# Side-chain swaps in a nanobody designed against a ribonuclease 3 domain

The target is the double-stranded RNA-binding domain of ribonuclease 3 from Rhodobacter capsulatus. The site spans a strand surface bearing both charged and nonpolar side chains, the adjoining loops and the end of a helix.

Target sequence: DPKTALQEWAQARGLPPPRYETLGRDGPDHAPQFRIAVVLASGETEEAQAGSKRNAEQAAAKALLERLER

The starting binder is a nanobody of 118 residues: QVQLQESGGGLVQPGGSLRLSCIASGRIDDNYLVGWFRQVPGKERTFVSGIFWDDDETYYVNSVKGRFTISRDRAKNTVYLQMNSLKPEDTAVYYCAALDKRSLKRYWGQGTQVTVSS

The two are predicted to dock like this:
């Protein structure tokens, strides 16, 4: 689970859990698109968009973790 | 738009103290993460300490815990870094940074040099 993996990444470095922010909601009511950012206290960020907040959060966490582990 | 201005850097002997200040000249609200980074020539800027503007949660890289303290004055739109027990390895340019969590825009100051040497 990418949210759990990112939280573990942060904890290993003495950082708080990542924070998730809703940047916006677009699209029709029956097919919404949520834009979510993940923010680490170190200032690292990524955003993603998906049809639910949970899926957008997971996508943002996955993207950030992949960048951090490169 | 936010502009950041650091002050308080200088030359200090090992074991000494400095207090850095960062004054924001734009609007800082509860959606901001503000903090300090440092950069040694030839290396990337690295995180030192941060504070979420909406609460008192503060964070430090392990190498400065117990020696550095970040704080803020909401009325003066100012963030401080109290640096105690300074070591030569703390020598770097220190940058103030602000991140708007809603837009993901990041703002940097111009940096202030801290040199710890005999």
């Amino acid at each position: 689970d990418p949210k759990t993996a990112l939280q573990e990444w942060a904890q290993a470095r003495g950082l708080p859990p990542p924070r998730y922010e809703t940047l916006g909601r677009d699209g029709p009511d029956h097919a919404p698109q949520f834009r979510i950012a993940v923010v680490l206290a170190s200032g690292e960020t990524e955003e993603a968009q998906a049809g639910s907040k949970r899926n957008a959060e997971q996508a943002a966490a996955k993207a950030l973790l992949e960048r951090l582990e490169r | 738009q936010v502009q950041l201005q650091e002050s308080g850097g200088g030359l200090v002997q090992p074991g000494g103290s400095l207090r850095l200040s960062c004054i924001a000249s734009g609007r800082i609200d509860d959606n901001y993460l503000v903090g300090w980074f440092r950069q040694v020539p030839g290396k990337e800027r690295t995180f030192v300490s941060g504070i979420f503007w909406d609460d008192d949660e503060t964070y430090y890289v392990n190498s400065v815990k117990g020696r550095f303290t970040i704080s803020r004055d909401r009325a003066k739109n100012t963030v401080y870094l109290q640096m105690n027990s300074l070591k030569p390895e703390d020598t770097a340019v220190y940058y103030c940074a602000a991140l708007d969590k809603r837009s993901l825009k990041r703002y940097w100051g111009q940096g202030t040099q801290v040199t710890v040497s005999s």

All structures and binding effects here are computed estimates that only experiment could confirm. Residues are numbered sequentially along each chain, without an antibody numbering scheme.

Initially, Asp54, Asp55 and Glu57 in the binder's CDR2 loop form salt bridges with target Arg19, while Phe52 rests against Arg19 and Ala41. In CDR3, Lys101 pairs with target Glu21. Each candidate is built from and compared with the best design so far, called the template.

## CDR2 packing and its neighbours

Once Phe52→Thr and Tyr59→Ser are in place, the binder is predicted to hold the target more loosely, and the template is retained. Phe52 originally lies against target Arg19 and Ala41, and Tyr59 against Pro16 and Ala41. The candidate cannot be placed reliably, perhaps because two small polar side chains leave too little nonpolar surface.

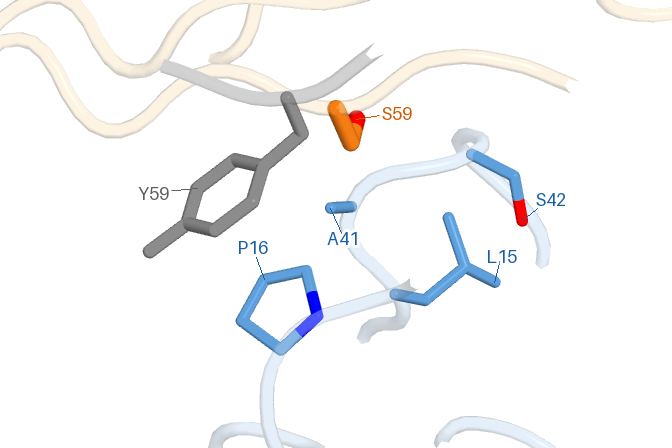
Tyr59→Ser near target Leu15, Pro16, Ala41 and Ser42, with the old side chain gray, the new one orange and target residues blue. In every panel, a dashed line is a polar contact in that particular model; the text goes by what most predictions agree on, which may be fewer bonds.

For Phe52→Trp with Tyr59→Trp, predicted binding stays about level. Both rings keep their predecessors' partners, with Trp52 also reaching target Val39 and Trp59 reaching Leu15. The extra contact brings no net benefit, so neither swap is kept.

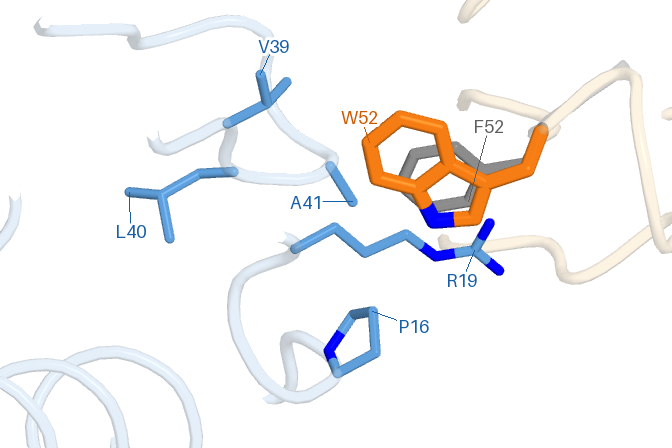
Phe52→Trp beside target Pro16, Arg19, Val39, Leu40 and Ala41.

The candidate carrying Phe52→Trp and Tyr59→Leu is computed to bind far more tightly and becomes the template. Trp52 covers target Arg19 and Val39, Leu59 rests on Pro16, and both give up Ala41. Binder Phe47 trades Ser42 for Pro16, and Asn62 gains a backbone hydrogen bond with target Gly14, although CDR3 loses some packing. Only position 59 differs from the preceding candidate, so alongside Trp52, leucine is favored over tryptophan there, possibly because less bulk lets the surfaces settle together.

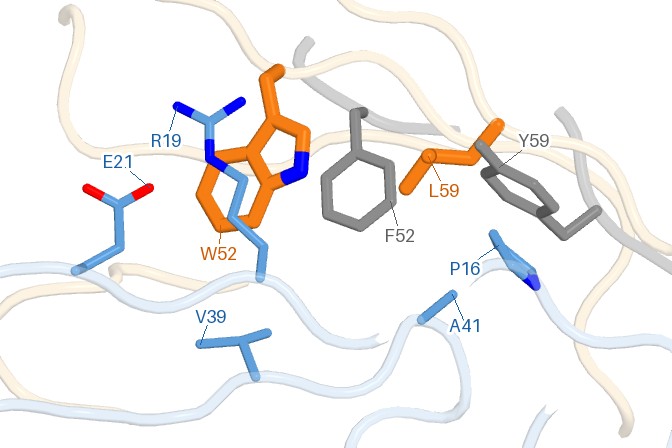
Phe52→Trp and Tyr59→Leu with target Pro16, Arg19, Glu21, Val39 and Ala41.

When Trp52→Tyr and Arg106→Gln are introduced, modelled binding declines, and the template stands. Tyr52 keeps target Arg19 but misses Val39. Arg106 hydrogen-bonds to the backbone of target Ser42 and lies against Gly43, whereas Gln106 bonds to the Gly43 backbone. The smaller ring's shorter reach is a plausible cause, though the swaps are not separated.

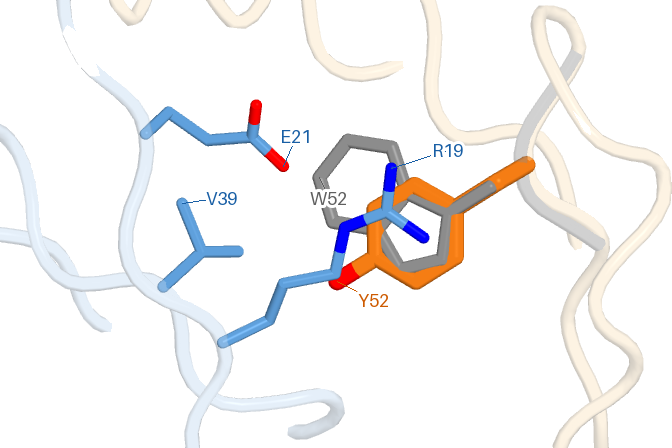
Trp52→Tyr near target Arg19, Glu21 and Val39.

Leu33→Ile with Leu59→Asn gives a large loss in predicted affinity and is discarded. In CDR1, Leu33 only grazes target Val39, and Ile33 grazes Val39 and Leu40. Asn59 still meets Pro16, but binder Phe47 moves from Pro16 to Ser42 and the Asn62 bond to Gly14 disappears. A polar amide may be a poor partner for the nonpolar proline ring.

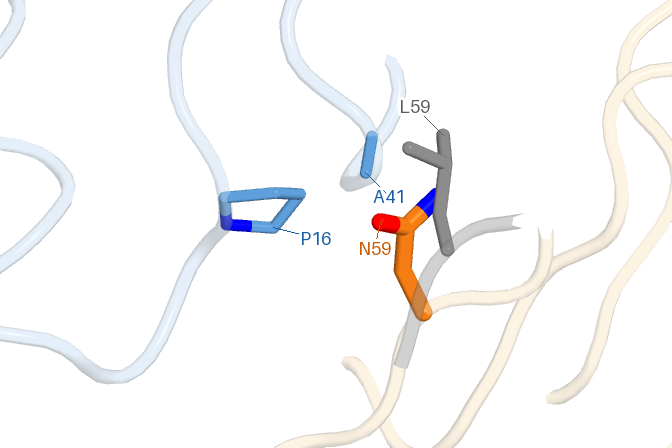
Leu59→Asn beside target Pro16 and Ala41.

## Around Arg19, Glu21 and Gly43

Once Asp54→Leu and Asp55→Phe are made, the binder is expected to bind far more loosely, so the template stays. Both aspartates form salt bridges with target Arg19, which hydrophobic replacements cannot do. No dependable pose emerges, consistent with the loss of a charged anchor.

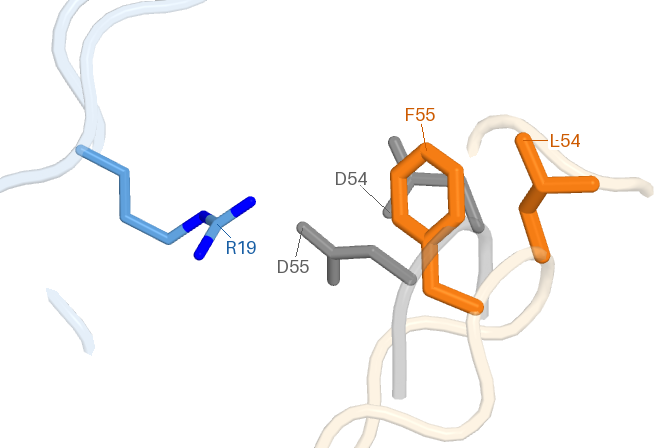
Asp54→Leu and Asp55→Phe around target Arg19.

With Trp53→Leu and Arg106→Gln, predicted binding goes up, and both swaps enter the template. Neither residue at 53 contacts the target steadily. Gln106 again replaces the arginine's contacts at target Ser42 and Gly43 with a hydrogen bond to the Gly43 backbone. Binder Trp52 gains packing on target Glu21, and Leu104 on Ala37. The benefit may be indirect and cannot be assigned to either swap, but Gln106 is evidently tolerated.

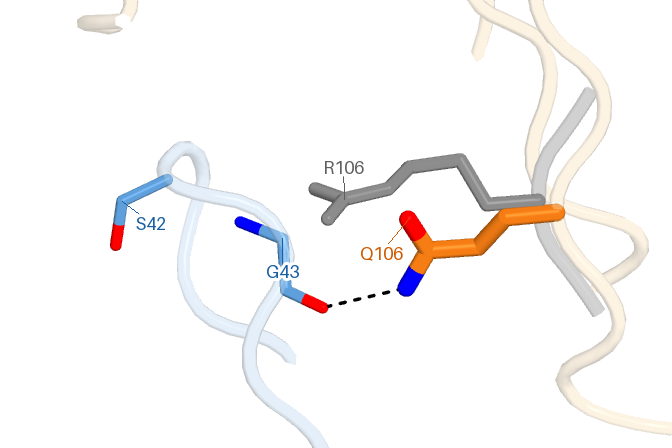
Arg106→Gln near target Ser42 and Gly43.

The Asp55→Glu and Lys101→Leu candidate is modelled as much weaker than the template and is dropped. Glu55 keeps the negative charge but loses steady contact with target Arg19, suggesting that side-chain length matters. Leu101 finds Val39 but forfeits the lysine's salt bridge with Glu21, and removing a positive charge near Arg19 does not compensate. Binder Asn62 also leaves target Gly14.

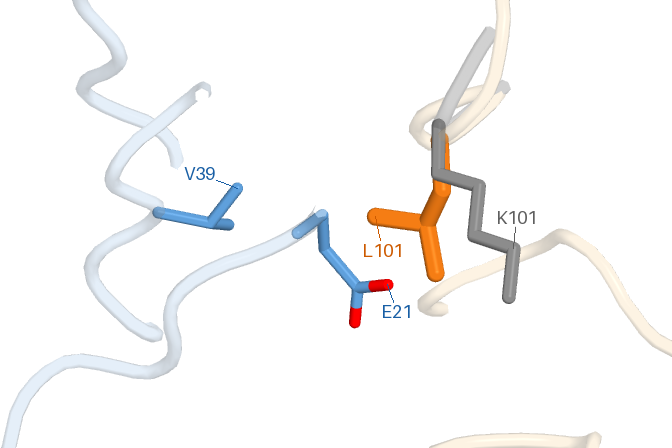
Lys101→Leu with target Glu21 and Val39.

When Trp52→Phe and Asp54→Ser enter together, computed binding declines sharply, leaving the template unchanged. Trp52 spans target Arg19, Glu21 and Val39, while Asp54 pairs with Arg19. The candidate has no trustworthy pose, but a smaller ring and a missing charge could both weaken the hold on this arginine.

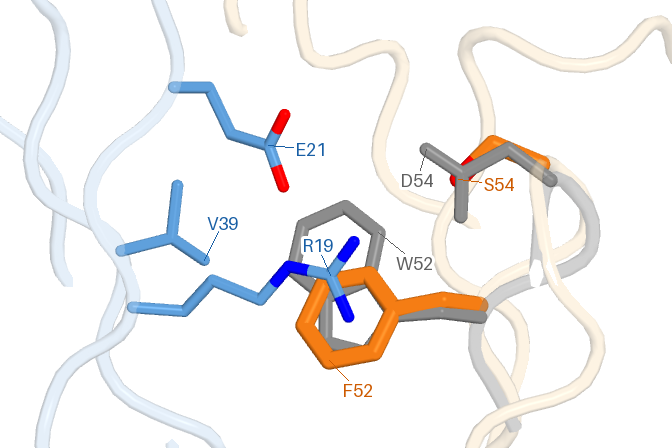
Trp52→Phe and Asp54→Ser near target Arg19, Glu21 and Val39.

Leu33→Ile with Asp54→Arg produces a large predicted affinity loss and is not retained. Again the binder cannot be positioned with confidence. Leu33 only skims target Val39, so the charge reversal is the likelier cause. Arginine at 54 could in principle suit nearby Glu21, but it replaces an attraction to Arg19 with a like charge.

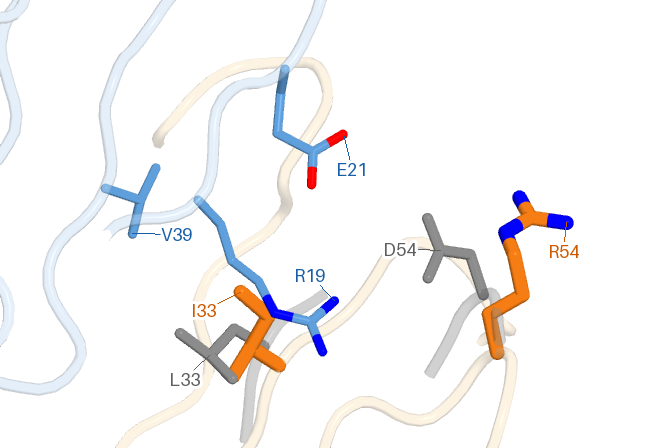
Asp54→Arg and Leu33→Ile with target Arg19, Glu21 and Val39.

Once Trp52→Tyr and Asp55→Asn are installed, the modelled hold on the target is far looser, and the template remains. Tyr52 keeps target Arg19 but loses Glu21 and Val39. Asn55 resembles aspartate in shape, yet only brushes Arg19, suggesting that the charge is needed as well.

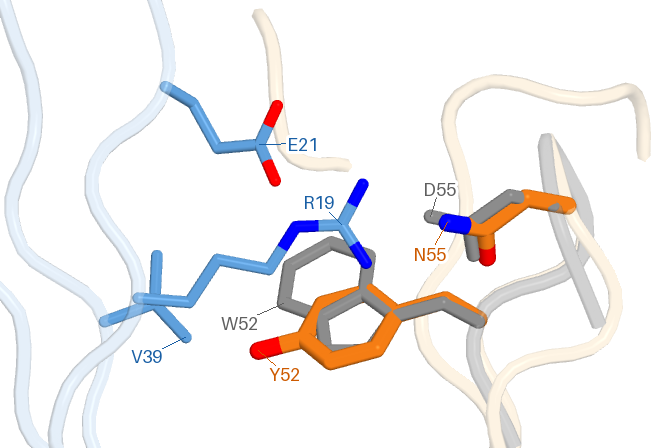
Trp52→Tyr and Asp55→Asn near target Arg19, Glu21 and Val39.

## The Pro16 loop and the strand surface

For Thr58→Leu with Leu59→Ala, predicted binding rises, and this candidate becomes the template. Leu58 lightly touches target Pro16, where threonine had no steady contact, and Ala59 keeps the packing on that proline. Binder Trp52 trades Glu21 for Leu40, Leu33 gains Ala41, and Phe47 shifts from Pro16 to Ser42. Asp54 also escapes the like charge of Glu21. The smaller residue at 59 may allow this reseating, though its effect is not isolated.

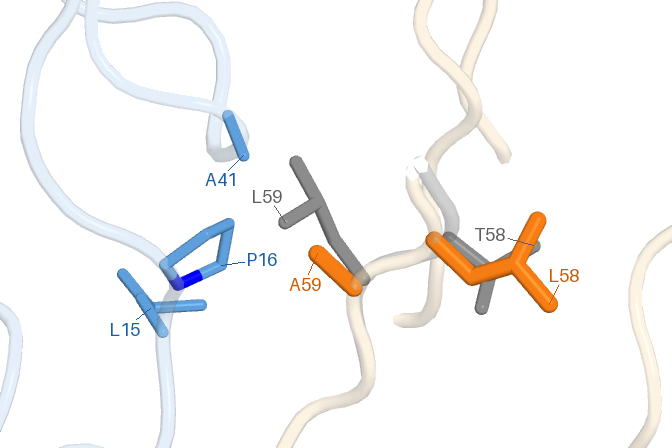
Leu59→Ala and Thr58→Leu near target Leu15, Pro16 and Ala41, with the old binder superimposed on the new pose.

The candidate with Trp52→Ile and Asp54→Ser is expected to bind much more weakly and is set aside. Trp52 now covers target Arg19, Val39, Leu40 and Ala41, of which Ile52 retains only Arg19. Ser54 makes a glancing contact in place of the salt bridge. Lost packing and lost charge pairing probably both contribute.

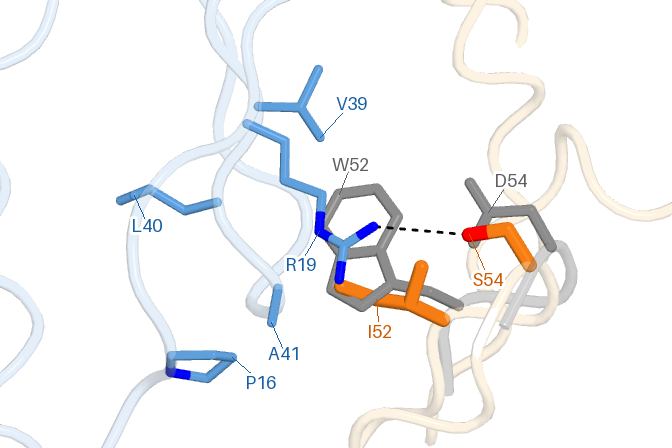
Trp52→Ile and Asp54→Ser with target Pro16, Arg19, Val39, Leu40 and Ala41.

When Trp52→Gln and Asp55→Gln are introduced, predicted binding falls, and neither is carried forward. Gln52 lies against target Arg19 and hydrogen-bonds to it, but abandons Val39, Leu40 and Ala41. Gln55 has no steady contact, and binder Phe37 loses target Ser42. The hydrogen bond appears insufficient to replace the ring's packing and the Asp55 salt bridge.

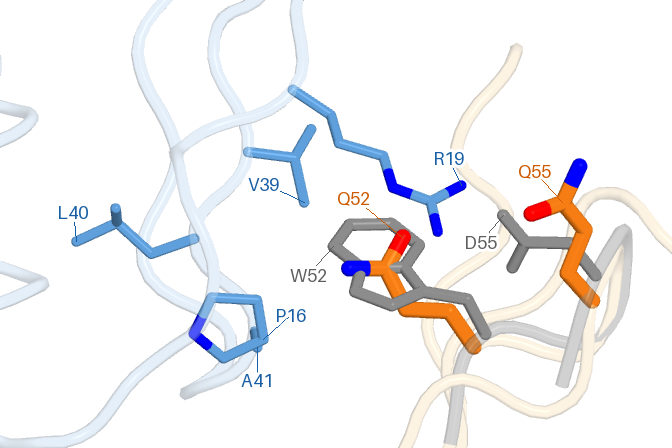
Trp52→Gln and Asp55→Gln beside target Pro16, Arg19, Val39, Leu40 and Ala41.

## The rim near Ala41 and Leu23

Leu33→Phe with Arg102→Lys leads to a large loss of computed affinity, so the template is kept. The local contacts do not explain this, since Phe33 still meets target Ala41 and Lys102 grazes Leu23 as arginine does. Elsewhere, binder Glu57 loses target Pro16 and Lys65 loses Gly14, while Gln106 gains a bond to the Gly43 backbone. The bulkier ring may shift the binder's seating.

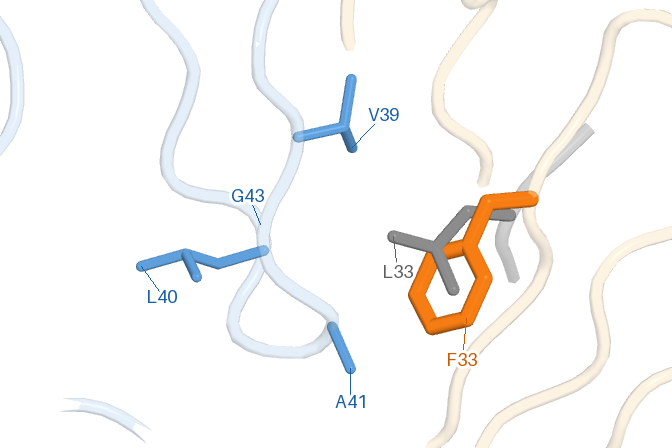
Leu33→Phe near target Val39, Leu40, Ala41 and Gly43.

Once Asp55→Tyr and Arg102→Gln are present, the binder is predicted to bind far less tightly, and both swaps are discarded. Tyr55 makes no lasting contact where aspartate pairs with target Arg19. Gln102 skims Glu21 and Thr22 as well as Leu23, and binder Leu104 loses Thr45. The missing salt bridge is a likely cause, in line with the other swaps at 55.

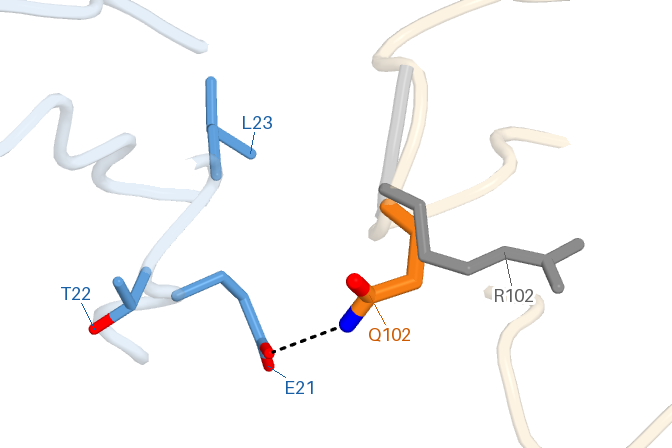
Arg102→Gln beside target Glu21, Thr22 and Leu23.

With Glu57→Trp and Arg102→Tyr, modelled binding drops steeply, and the template holds. Trp57 lies against target Arg19 but gives up the glutamate's salt bridge and its Pro16 contact. Tyr102 makes fuller contact with Leu23 than arginine does. However, binder Trp52 loses Leu40 and Ala41, and Lys65 loses its hydrogen bond to Gly14. Added packing at the rim apparently cannot offset the disturbance around Arg19.

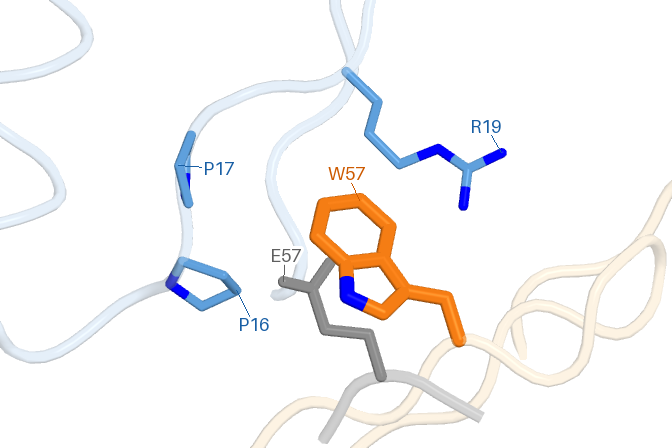
Glu57→Trp near target Pro16, Pro17 and Arg19.

## What the target favors

The best design carries Phe52→Trp, Trp53→Leu, Thr58→Leu, Tyr59→Ala and Arg106→Gln. It has a confidently modelled interface and is predicted to bind far more tightly than the starting nanobody.

Its sequence is: QVQLQESGGGLVQPGGSLRLSCIASGRIDDNYLVGWFRQVPGKERTFVSGIWLDDDELAYVNSVKGRFTISRDRAKNTVYLQMNSLKPEDTAVYYCAALDKRSLKQYWGQGTQVTVSS

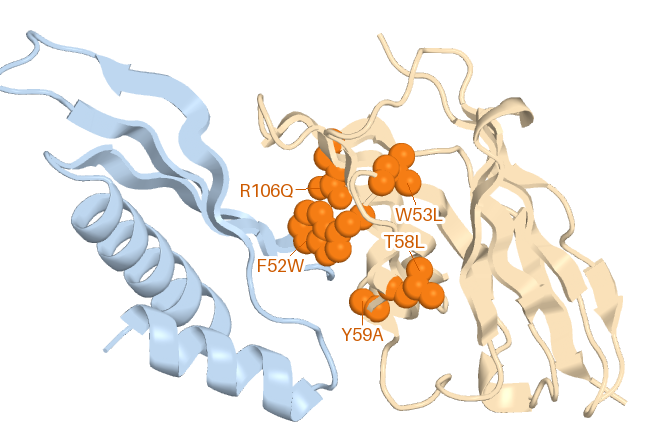
The final complex, with the target pale blue, the binder pale orange and side chains that differ from the start shown as orange spheres.

The predictions favor surrounding target Arg19 with the binder's Asp54, Asp55 and Glu57, and placing a broad aromatic side chain, Trp52, across Arg19, Val39, Leu40 and Ala41. Alongside that tryptophan, target Pro16 is best served by a nonaromatic, nonpolar residue at 59, either leucine or, together with Leu58, alanine. Support comes from binder Leu33 and Phe47 on target Ala41, Lys65 at the Gly14 backbone, Lys101 paired with Glu21, and Leu104 on Ala37 and Thr45.

Because swaps come in pairs, preferences at single positions remain inferences. The predictions argue against neutralizing or reversing the acidic cluster, lengthening Asp55, shrinking Trp52, making position 59 polar or replacing Leu33. They also discourage giving up a salt bridge in exchange for more hydrophobic contact.